An arginine extends from a strand of the target into the antibody's combining site, where two glutamates meet its positive charge. The target is an archaeal cyclophilin TM1367-like domain-containing protein, and the binder is an antibody Fv. All structures and binding effects described here come from computer modelling, with nothing measured.

Target sequence: MNSDAGLVPITIELFSIGQINGHIIRYIAPHSADAIIDKIPFVLRGRFNFGPKKYWTLLGLGIHKGPNSKSRKHVERGDIVYNPKTDELIIVIENVEMPNKVNLIGKVSSNLELLLEAKNGLNTKILKKH

Starting heavy-chain and light-chain variable domains: VH: QVQLQESGAEVMKPGASVKISCKATGYTFTDFNMEWMKQRPGGGLEYIGEIMPVVGQAYYNEKFKGKATFTADTSSNTAYMQLSSLTSEDSAVYYCARLNNDESYWGQGTTLTVSS VL: DIELTQSPATLSVTPGDSVSLSCRASQSVGEYLHWYQQKSHEPPRLLIKYFSELVSGIPSRFSGSGSGTDFTLSINSVETEDFGMYFCGQDLKPPYTFGGGTKLEIK

Predicted complex (target, then binder):
Amino acid sequence: MNSDAGLVPITIELFSIGQINGHIIRYIAPHSADAIIDKIPFVLRGRFNFGPKKYWTLLGLGIHKGPNSKSRKHVERGDIVYNPKTDELIIVIENVEMPNKVNLIGKVSSNLELLLEAKNGLNTKILKKH
Amino acid sequence: QVQLQESGAEVMKPGASVKISCKATGYTFTDFNMEWMKQRPGGGLEYIGEIMPVVGQAYYNEKFKGKATFTADTSSNTAYMQLSSLTSEDSAVYYCARLNNDESYWGQGTTLTVSS
Amino acid sequence: DIELTQSPATLSVTPGDSVSLSCRASQSVGEYLHWYQQKSHEPPRLLIKYFSELVSGIPSRFSGSGSGTDFTLSINSVETEDFGMYFCGQDLKPPYTFGGGTKLEIK
Repeated sequence: MNSDAGLVPITIELFSIGQINGHIIRYIAPHSADAIIDKIPFVLRGRFNFGPKKYWTLLGLGIHKGPNSKSRKHVERGDIVYNPKTDELIIVIENVEMPNKVNLIGKVSSNLELLLEAKNGLNTKILKKH
Repeated sequence: QVQLQESGAEVMKPGASVKISCKATGYTFTDFNMEWMKQRPGGGLEYIGEIMPVVGQAYYNEKFKGKATFTADTSSNTAYMQLSSLTSEDSAVYYCARLNNDESYWGQGTTLTVSS
Repeated sequence: DIELTQSPATLSVTPGDSVSLSCRASQSVGEYLHWYQQKSHEPPRLLIKYFSELVSGIPSRFSGSGSGTDFTLSINSVETEDFGMYFCGQDLKPPYTFGGGTKLEIK
């Protein structure tokens, strides 16, 4: 498993707000990570979880991949995770216990706080960084 | 202030097609999806589907596939819904809306009457 | 499709009465249940989001409660401006769906 060569830099664009930087980690959940990389670039509608804003969910990803042995319920600020039960991509704002096990597929590196300016329904674009 | 302005009422014959417009002002048109709803007299609301104006991609409720077609013109901030092969069952008020978030914005409604 | 069933179909009340409107989902919608008011010849107006959160500018006599599949909109001391149609709607997953409505009318 490649540790450094398995990182794919990405930009998360919050329309009319700004850009969040991060990367996909290919070697933790490779089937999910590679399916996501193959779809980039894409735009999806985002929304916060119910209650205090803990994560931003991108709806309708369409990869339909399963969990693996590294799937976990505990996620931490800056995690980018795939929910195999709902087929959604999630950007974690604050540490939280997810309702089901999710696949860690990346990390935010900067500008995560820009998510707090978003409104539910806001279009969010994922791009490879060149 | 967010406003959604629909085109005016339409009276059509069976078998025809109609195109309803929805001009958005007061926000960046590409930031959010536009939803379309149908309401028959005295009836409930039906979700027809939605369009993502930034890419022009649409989702259709299975019930309306083949009936409704969505487009968007980002240069004029206008969404469109075309209804084809009209029947009396298509007579209704049609709304464009920006829903499924913390805010709810609706057009004024477009009344479509299909009669022979 | 998630079916929403509203009851009763009609409520006839006198101003000052308190009422409750029911919305029942065919499967759990979690928190993604919203309430709308619609007056004659107008588009719907959002009253309650996420089953219990009162929308800014909506009078405090409106409240929402429930969970999962069973939801209630309550109006304490109905005012004359409250008469009209009330719909529940879900946006948990597409196709988004609405209840058939409850008509609140003057007795």

Numbering runs sequentially along each chain and follows no antibody scheme. The arginine is the target's Arg45, paired with heavy-chain Glu35 and Glu50. The heavy chain also covers the target's Phe15, Ser16, Val43 and Lys119 through Asn123, while the light chain meets its Arg47 and Phe50. Each design is made from, and compared with, the template, meaning the best sequence so far.

The first design is heavy-chain Asp31→Phe, in CDR-H1. The aspartate lies against the target's Phe15 and Leu122, hydrogen-bonds to Ser16, and holds Asn123 through its main chain. The change is predicted to be deleterious. Phenylalanine keeps the main-chain bonds and touches Phe15 and Ser16, but gives up the Ser16 hydrogen bond and the Leu122 contact. Heavy-chain Asn33 gains a bond to Asn123, while heavy-chain Thr30 and Glu103 lose their links to Asn123 and Lys119. A bulky, nonpolar ring probably fits this partly polar spot badly.

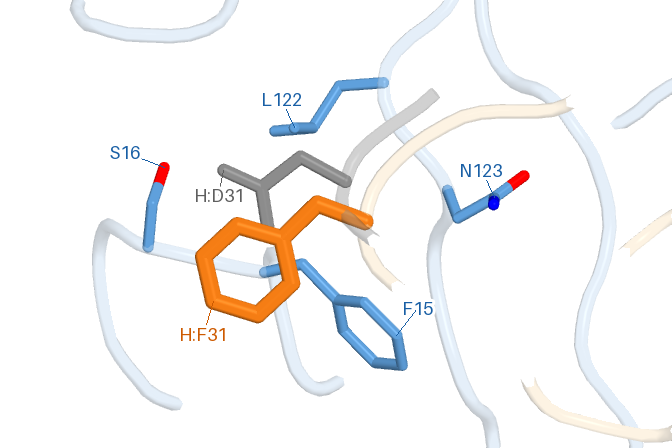
Heavy-chain Asp31→Phe beside Phe15, Ser16, Leu122 and Asn123, with the old side chain in gray, the new one in orange and target residues in blue. Dashes in these pictures mark polar contacts in a single prediction; only those that persist from model to model count as bonds in the text.

Light-chain Glu53→Pro alters a CDR-L2 residue that only grazes the target's Phe50. The predicted effect is neutral. Proline rests against the Phe50 ring, and light-chain Tyr96 picks up a hydrogen bond to the target's Arg45, but these additions apparently count for little. The template is unchanged.

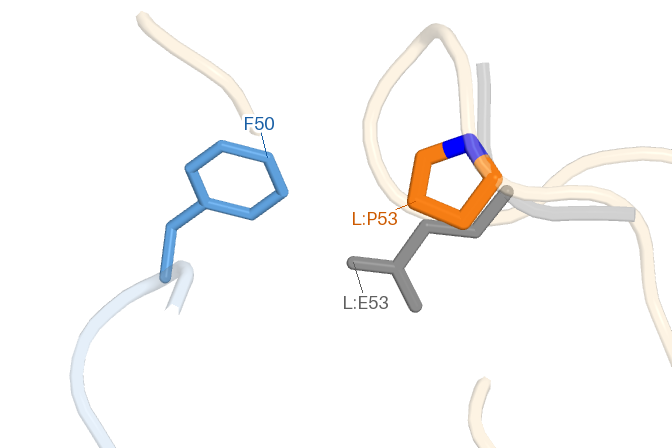
Light-chain Glu53→Pro beside the target's Phe50.

Heavy-chain Phe32→Ala/light-chain Tyr50→His changes two aromatic residues together. Phe32, in CDR-H1, covers the target's Lys119, Gly121 and Leu122, while Tyr50, in CDR-L2, touches the target's Phe50 and hydrogen-bonds to Asn120. This design is a far poorer predicted binder. The model cannot place it reliably on the target, so there are no new contacts to interpret. Lost aromatic surface is a plausible cause, though either change or both could be responsible.

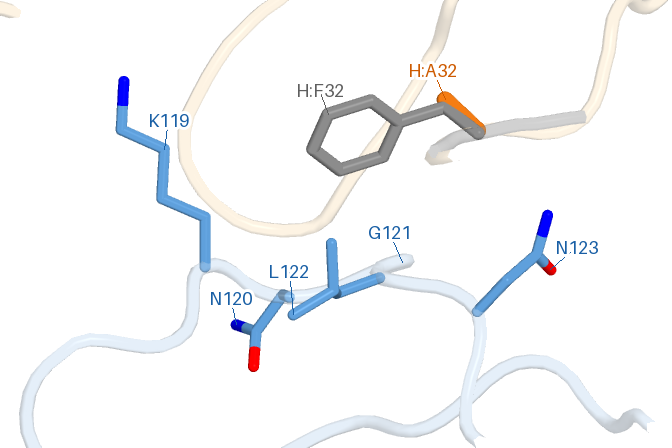
Heavy-chain Phe32→Ala, laid onto the template's pose, with target residues Lys119 through Asn123.

In heavy-chain Thr30→Gly/Asp102→Tyr, the original threonine bonds through its main chain to the target's Asn123, and the aspartate, in CDR-H3, hydrogen-bonds to Asn120. The pair is predicted to be deleterious. Glycine only brushes Phe15 and Asn123, and tyrosine touches Asn120 without bonding to it. New contacts from heavy-chain Asn33 to Asn123 and heavy-chain Val55 to Val43 do not appear to compensate. The lost hydrogen bonds may explain the result, but their shares cannot be separated.

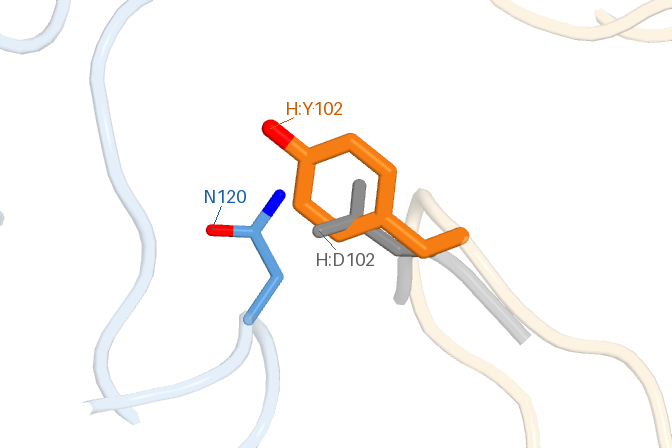
Heavy-chain Asp102→Tyr beside the target's Asn120.

Heavy-chain Asp31→Gln/Glu50→Tyr replaces both the aspartate that bonds to the target's Ser16 and the CDR-H2 glutamate that forms a salt bridge with Arg45. Predicted binding is essentially unchanged, and the template stays. Glutamine trades the Ser16 bond for one to the backbone of Phe15, keeping the contacts with Leu122 and Asn123. Tyrosine hardly reaches Arg45, and heavy-chain Asn33 again bonds to Asn123. Both changes may be harmless, or a gain at one may hide a loss at the other.

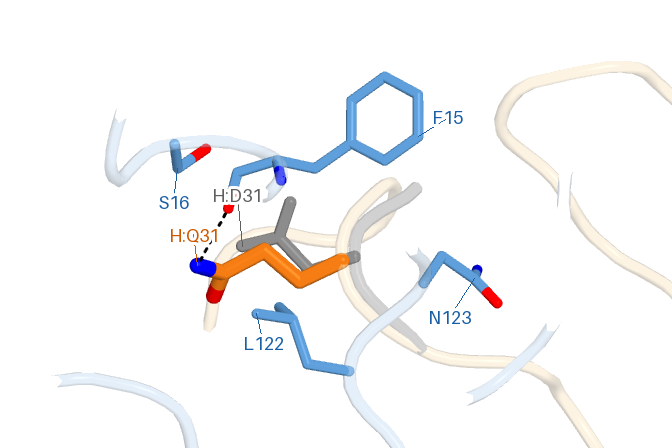
Heavy-chain Asp31→Gln among the target's Phe15, Ser16, Leu122 and Asn123.

Light-chain Leu92→Ile changes a CDR-L3 residue whose main chain hydrogen-bonds to the target's Arg47. The model rates it as neutral, and it is not adopted. Isoleucine loses that bond and retains only a marginal contact. The bond may matter little because neighbouring light-chain residues also hold Arg47.

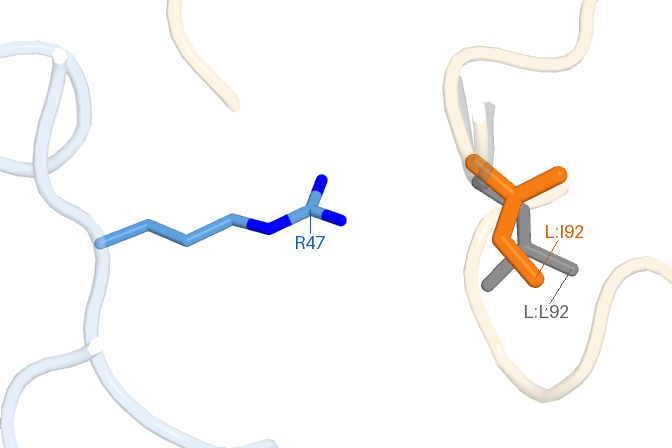
Light-chain Leu92→Ile beside the target's Arg47.

One of those neighbours is changed in light-chain Tyr32→Ser, where the original CDR-L1 ring lies against the target's Arg47. The result is a much poorer predicted binder. Serine makes no consistent contact with the target. An aromatic face suits arginine's flat, charged end, and a side chain as short as serine's probably leaves it unsupported.

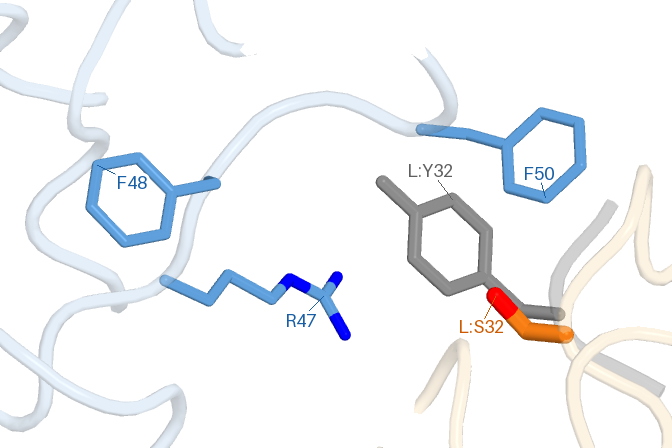
Light-chain Tyr32→Ser with the target's Arg47, Phe48 and Phe50.

Heavy-chain Met52→Gln, in CDR-H2, replaces a methionine that touches the target's Val43, Leu44 and Asn123. This change is predicted to be beneficial, and the design becomes the template. Glutamine loses the Leu44 and Asn123 contacts but stays against Val43 and hydrogen-bonds to its backbone. An exposed strand offers polar main-chain groups even where its side chains are hydrophobic, and an amide of about methionine's length probably takes advantage of that.

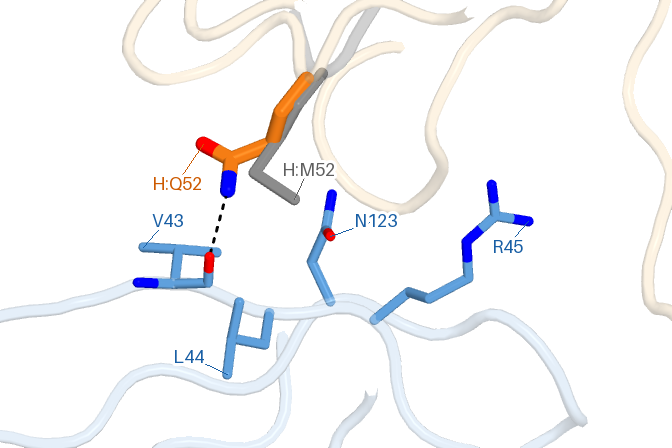
Heavy-chain Met52→Gln with the target's Val43, Leu44, Arg45 and Asn123.

Heavy-chain Glu50→Arg reverses the charge of one salt-bridge partner of the target's Arg45. It is predicted to be strongly deleterious. Two positive side chains now sit close together, and heavy-chain Asp31 also loses touch with Leu122. Because uncharged tyrosine was tolerated here, albeit alongside another change, repulsion is a likelier explanation than the missing salt bridge alone.

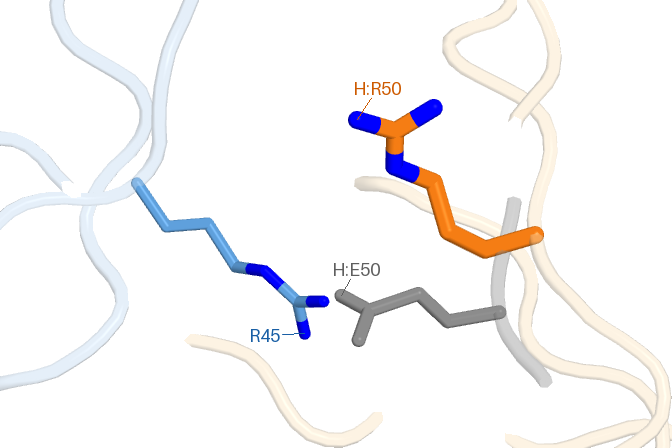
Heavy-chain Glu50→Arg beside the target's Arg45.

Heavy-chain Glu35→Leu changes the other salt-bridge partner of the target's Arg45, in CDR-H1. This design is a poorer predicted binder. Leucine scarcely contacts the arginine, although light-chain Tyr96 now lies against it. An enclosed charge generally needs a polar partner to repay the loss of surrounding water, and leucine presumably cannot provide that.

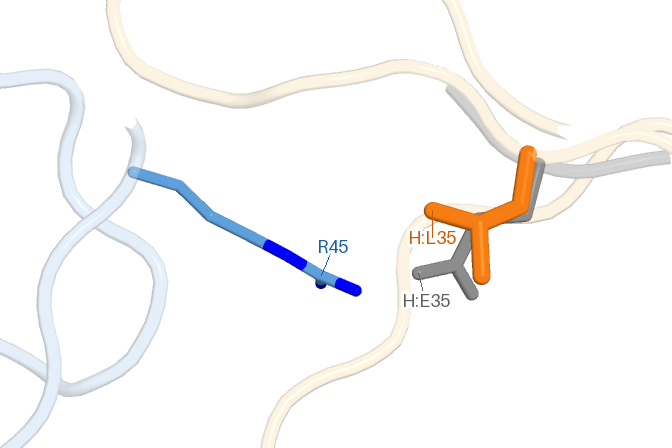
Heavy-chain Glu35→Leu beside the target's Arg45.

Heavy-chain Ala58→Pro/light-chain Val55→Ala changes residues in CDR-H2 and CDR-L2, neither of which has a lasting contact with the target. The design is a better predicted binder, and both changes join Gln52 in the template. The new residues also stay clear of the target, and the only added contact is between heavy-chain Thr30 and the target's Phe15. The contacts do not really explain the gain. An effect on loop shape is possible, but neither change can be credited individually.

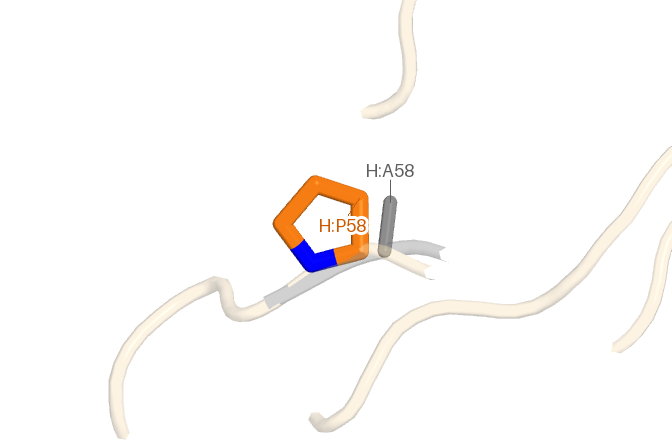
Heavy-chain Ala58→Pro, with no target residue near enough to be drawn.

Heavy-chain Asp31→Phe is now tried on the updated template, where the aspartate still engages the target's Phe15, Ser16, Leu122 and Asn123. Here the predicted effect is strongly deleterious. The Ser16 bond and Leu122 contact disappear as before, and the contacts from heavy-chain Thr30 to Phe15 and heavy-chain Asn33 to Asn123 go too. The ring seems to unsettle its CDR-H1 neighbours.

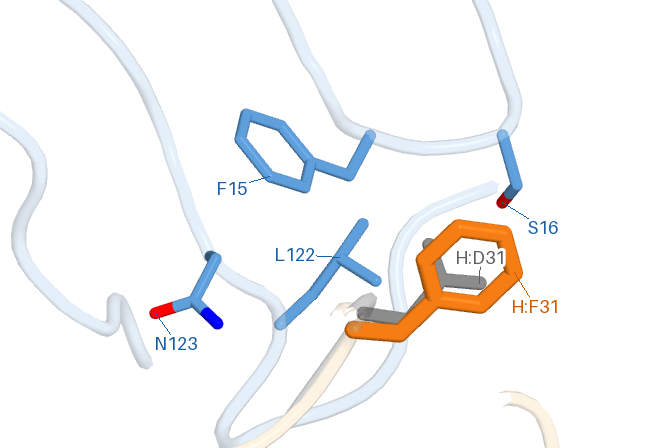
Heavy-chain Asp31→Phe on the updated template, with the target's Phe15, Ser16, Leu122 and Asn123.

Heavy-chain Asp31→Phe/light-chain Pro94→Tyr combines that same replacement with one at a CDR-L3 proline that makes no regular target contact. The combination is a far poorer predicted binder than the template. Tyrosine reaches the target's Leu59 and Gly60, and light-chain Tyr32 bonds to the backbone of Phe48, but position 31 suffers its usual losses and heavy-chain Thr30 again leaves Phe15. The phenylalanine alone is enough to account for a large drop, and the tyrosine's added contacts do not rescue it.

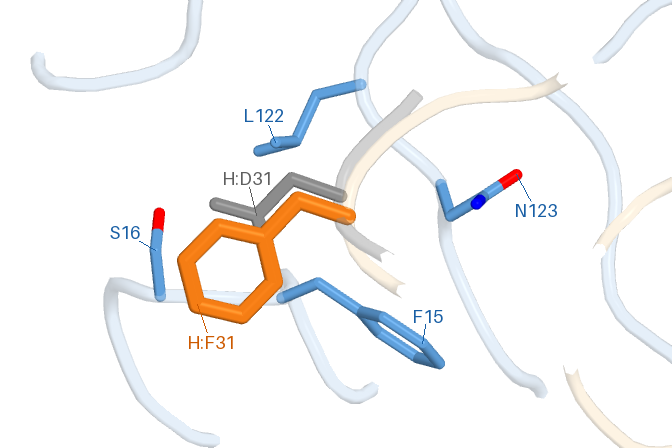
Heavy-chain Asp31→Phe in the double variant, with the target's Phe15, Ser16, Leu122 and Asn123.

Light-chain Phe51→Tyr adds a hydroxyl to a CDR-L2 ring that rests on the target's Phe50. The prediction is neutral, so the template keeps phenylalanine. Tyrosine makes only a glancing contact, which may cost little because light-chain Glu31 and Tyr50 also touch Phe50.

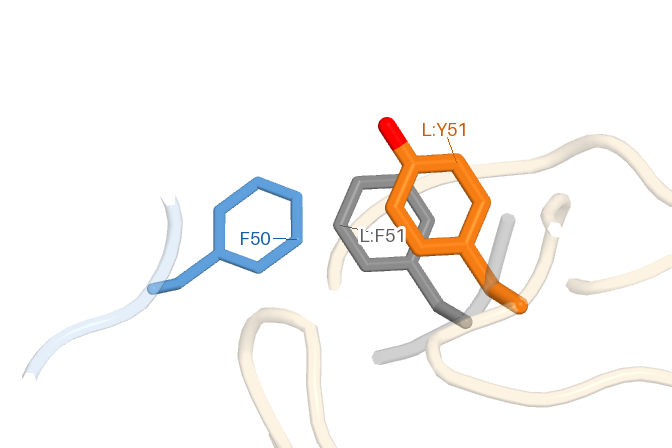
Light-chain Phe51→Tyr beside the target's Phe50.

Heavy-chain Asn100→Gln lengthens a CDR-H3 side chain that, in the current template, touches the target's Asn120 and hydrogen-bonds to its backbone. The change is predicted to be severely deleterious. Glutamine instead reaches the target's Arg45, Gly121 and Asn123, bonding to the latter two, while heavy-chain Asn101 and light-chain Tyr32 gain bonds to the target's backbone. However, heavy-chain Thr30 loses Phe15 and Asn123, and heavy-chain Asp31 loses its Ser16 bond. The extra methylene seems to rearrange the interface at the expense of CDR-H1, so new hydrogen bonds need not mean a better fit.

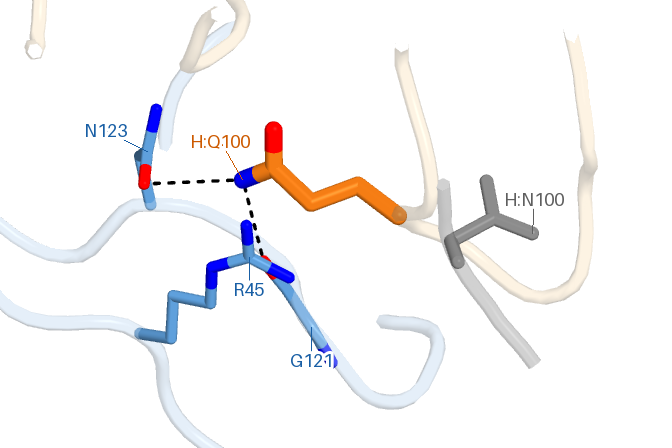
Heavy-chain Asn100→Gln, with the template laid onto the new pose, near the target's Arg45, Gly121 and Asn123.

Light-chain Tyr96→Phe removes the hydroxyl from a CDR-L3 residue that only skims the target's Leu59. It is predicted to be neutral and is not carried forward. Phenylalanine lightly touches the target's Arg45 instead, suggesting that the hydroxyl contributes little here.

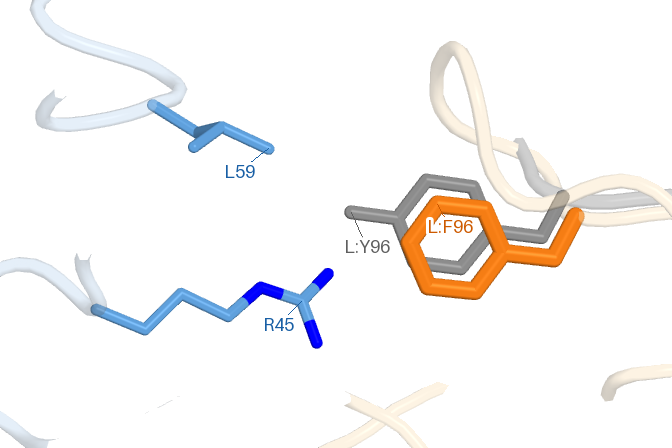
Light-chain Tyr96→Phe with the target's Arg45 and Leu59.

The best design overall carries heavy-chain Met52→Gln/Ala58→Pro and light-chain Val55→Ala. It is a better predicted binder than the starting antibody, and its interface is modelled with confidence. Gln52 still touches the target's Val43, though its backbone hydrogen bond is not seen in this final model, which leaves that explanation tentative.

Final sequences: VH: QVQLQESGAEVMKPGASVKISCKATGYTFTDFNMEWMKQRPGGGLEYIGEIQPVVGQPYYNEKFKGKATFTADTSSNTAYMQLSSLTSEDSAVYYCARLNNDESYWGQGTTLTVSS VL: DIELTQSPATLSVTPGDSVSLSCRASQSVGEYLHWYQQKSHEPPRLLIKYFSELASGIPSRFSGSGSGTDFTLSINSVETEDFGMYFCGQDLKPPYTFGGGTKLEIK

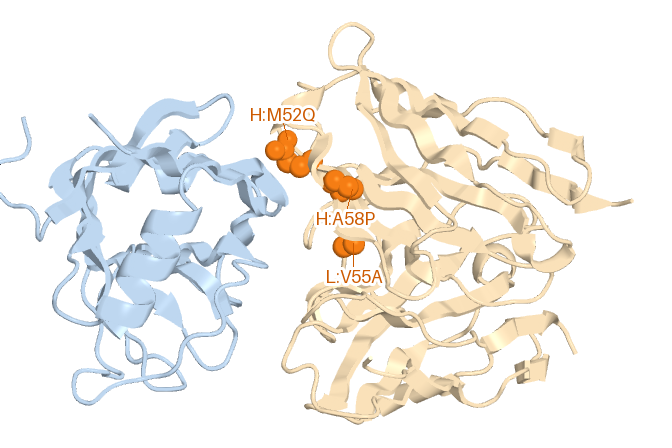
The final complex, with the target in pale blue, the antibody in pale orange and the changed side chains as orange spheres.

For this target, the predictions favor a distinct partner for each arginine. Arg45 prefers acidic company, from heavy-chain Glu35 in particular, with no positive charge at heavy-chain position 50. Arg47 prefers the aromatic ring of light-chain Tyr32, supported in the final model by a salt bridge from light-chain Asp91. Beside the target's Val43, glutamine is favored over methionine at heavy-chain position 52.

Around the target's Phe15, Ser16 and Leu122, the predictions favor a hydrogen-bonding side chain at heavy-chain position 31, either aspartate or possibly glutamine, and consistently disfavor phenylalanine. The target's Asn120 is better served by the short amide of heavy-chain Asn100 than by a longer one. On the weaker evidence of paired changes, heavy-chain Thr30, Phe32 and Asp102 and light-chain Tyr50 are worth keeping, as are heavy-chain Pro58 and light-chain Ala55 together. Light-chain positions 51, 53, 92 and 96 tolerate the changes tried but show no predicted gain.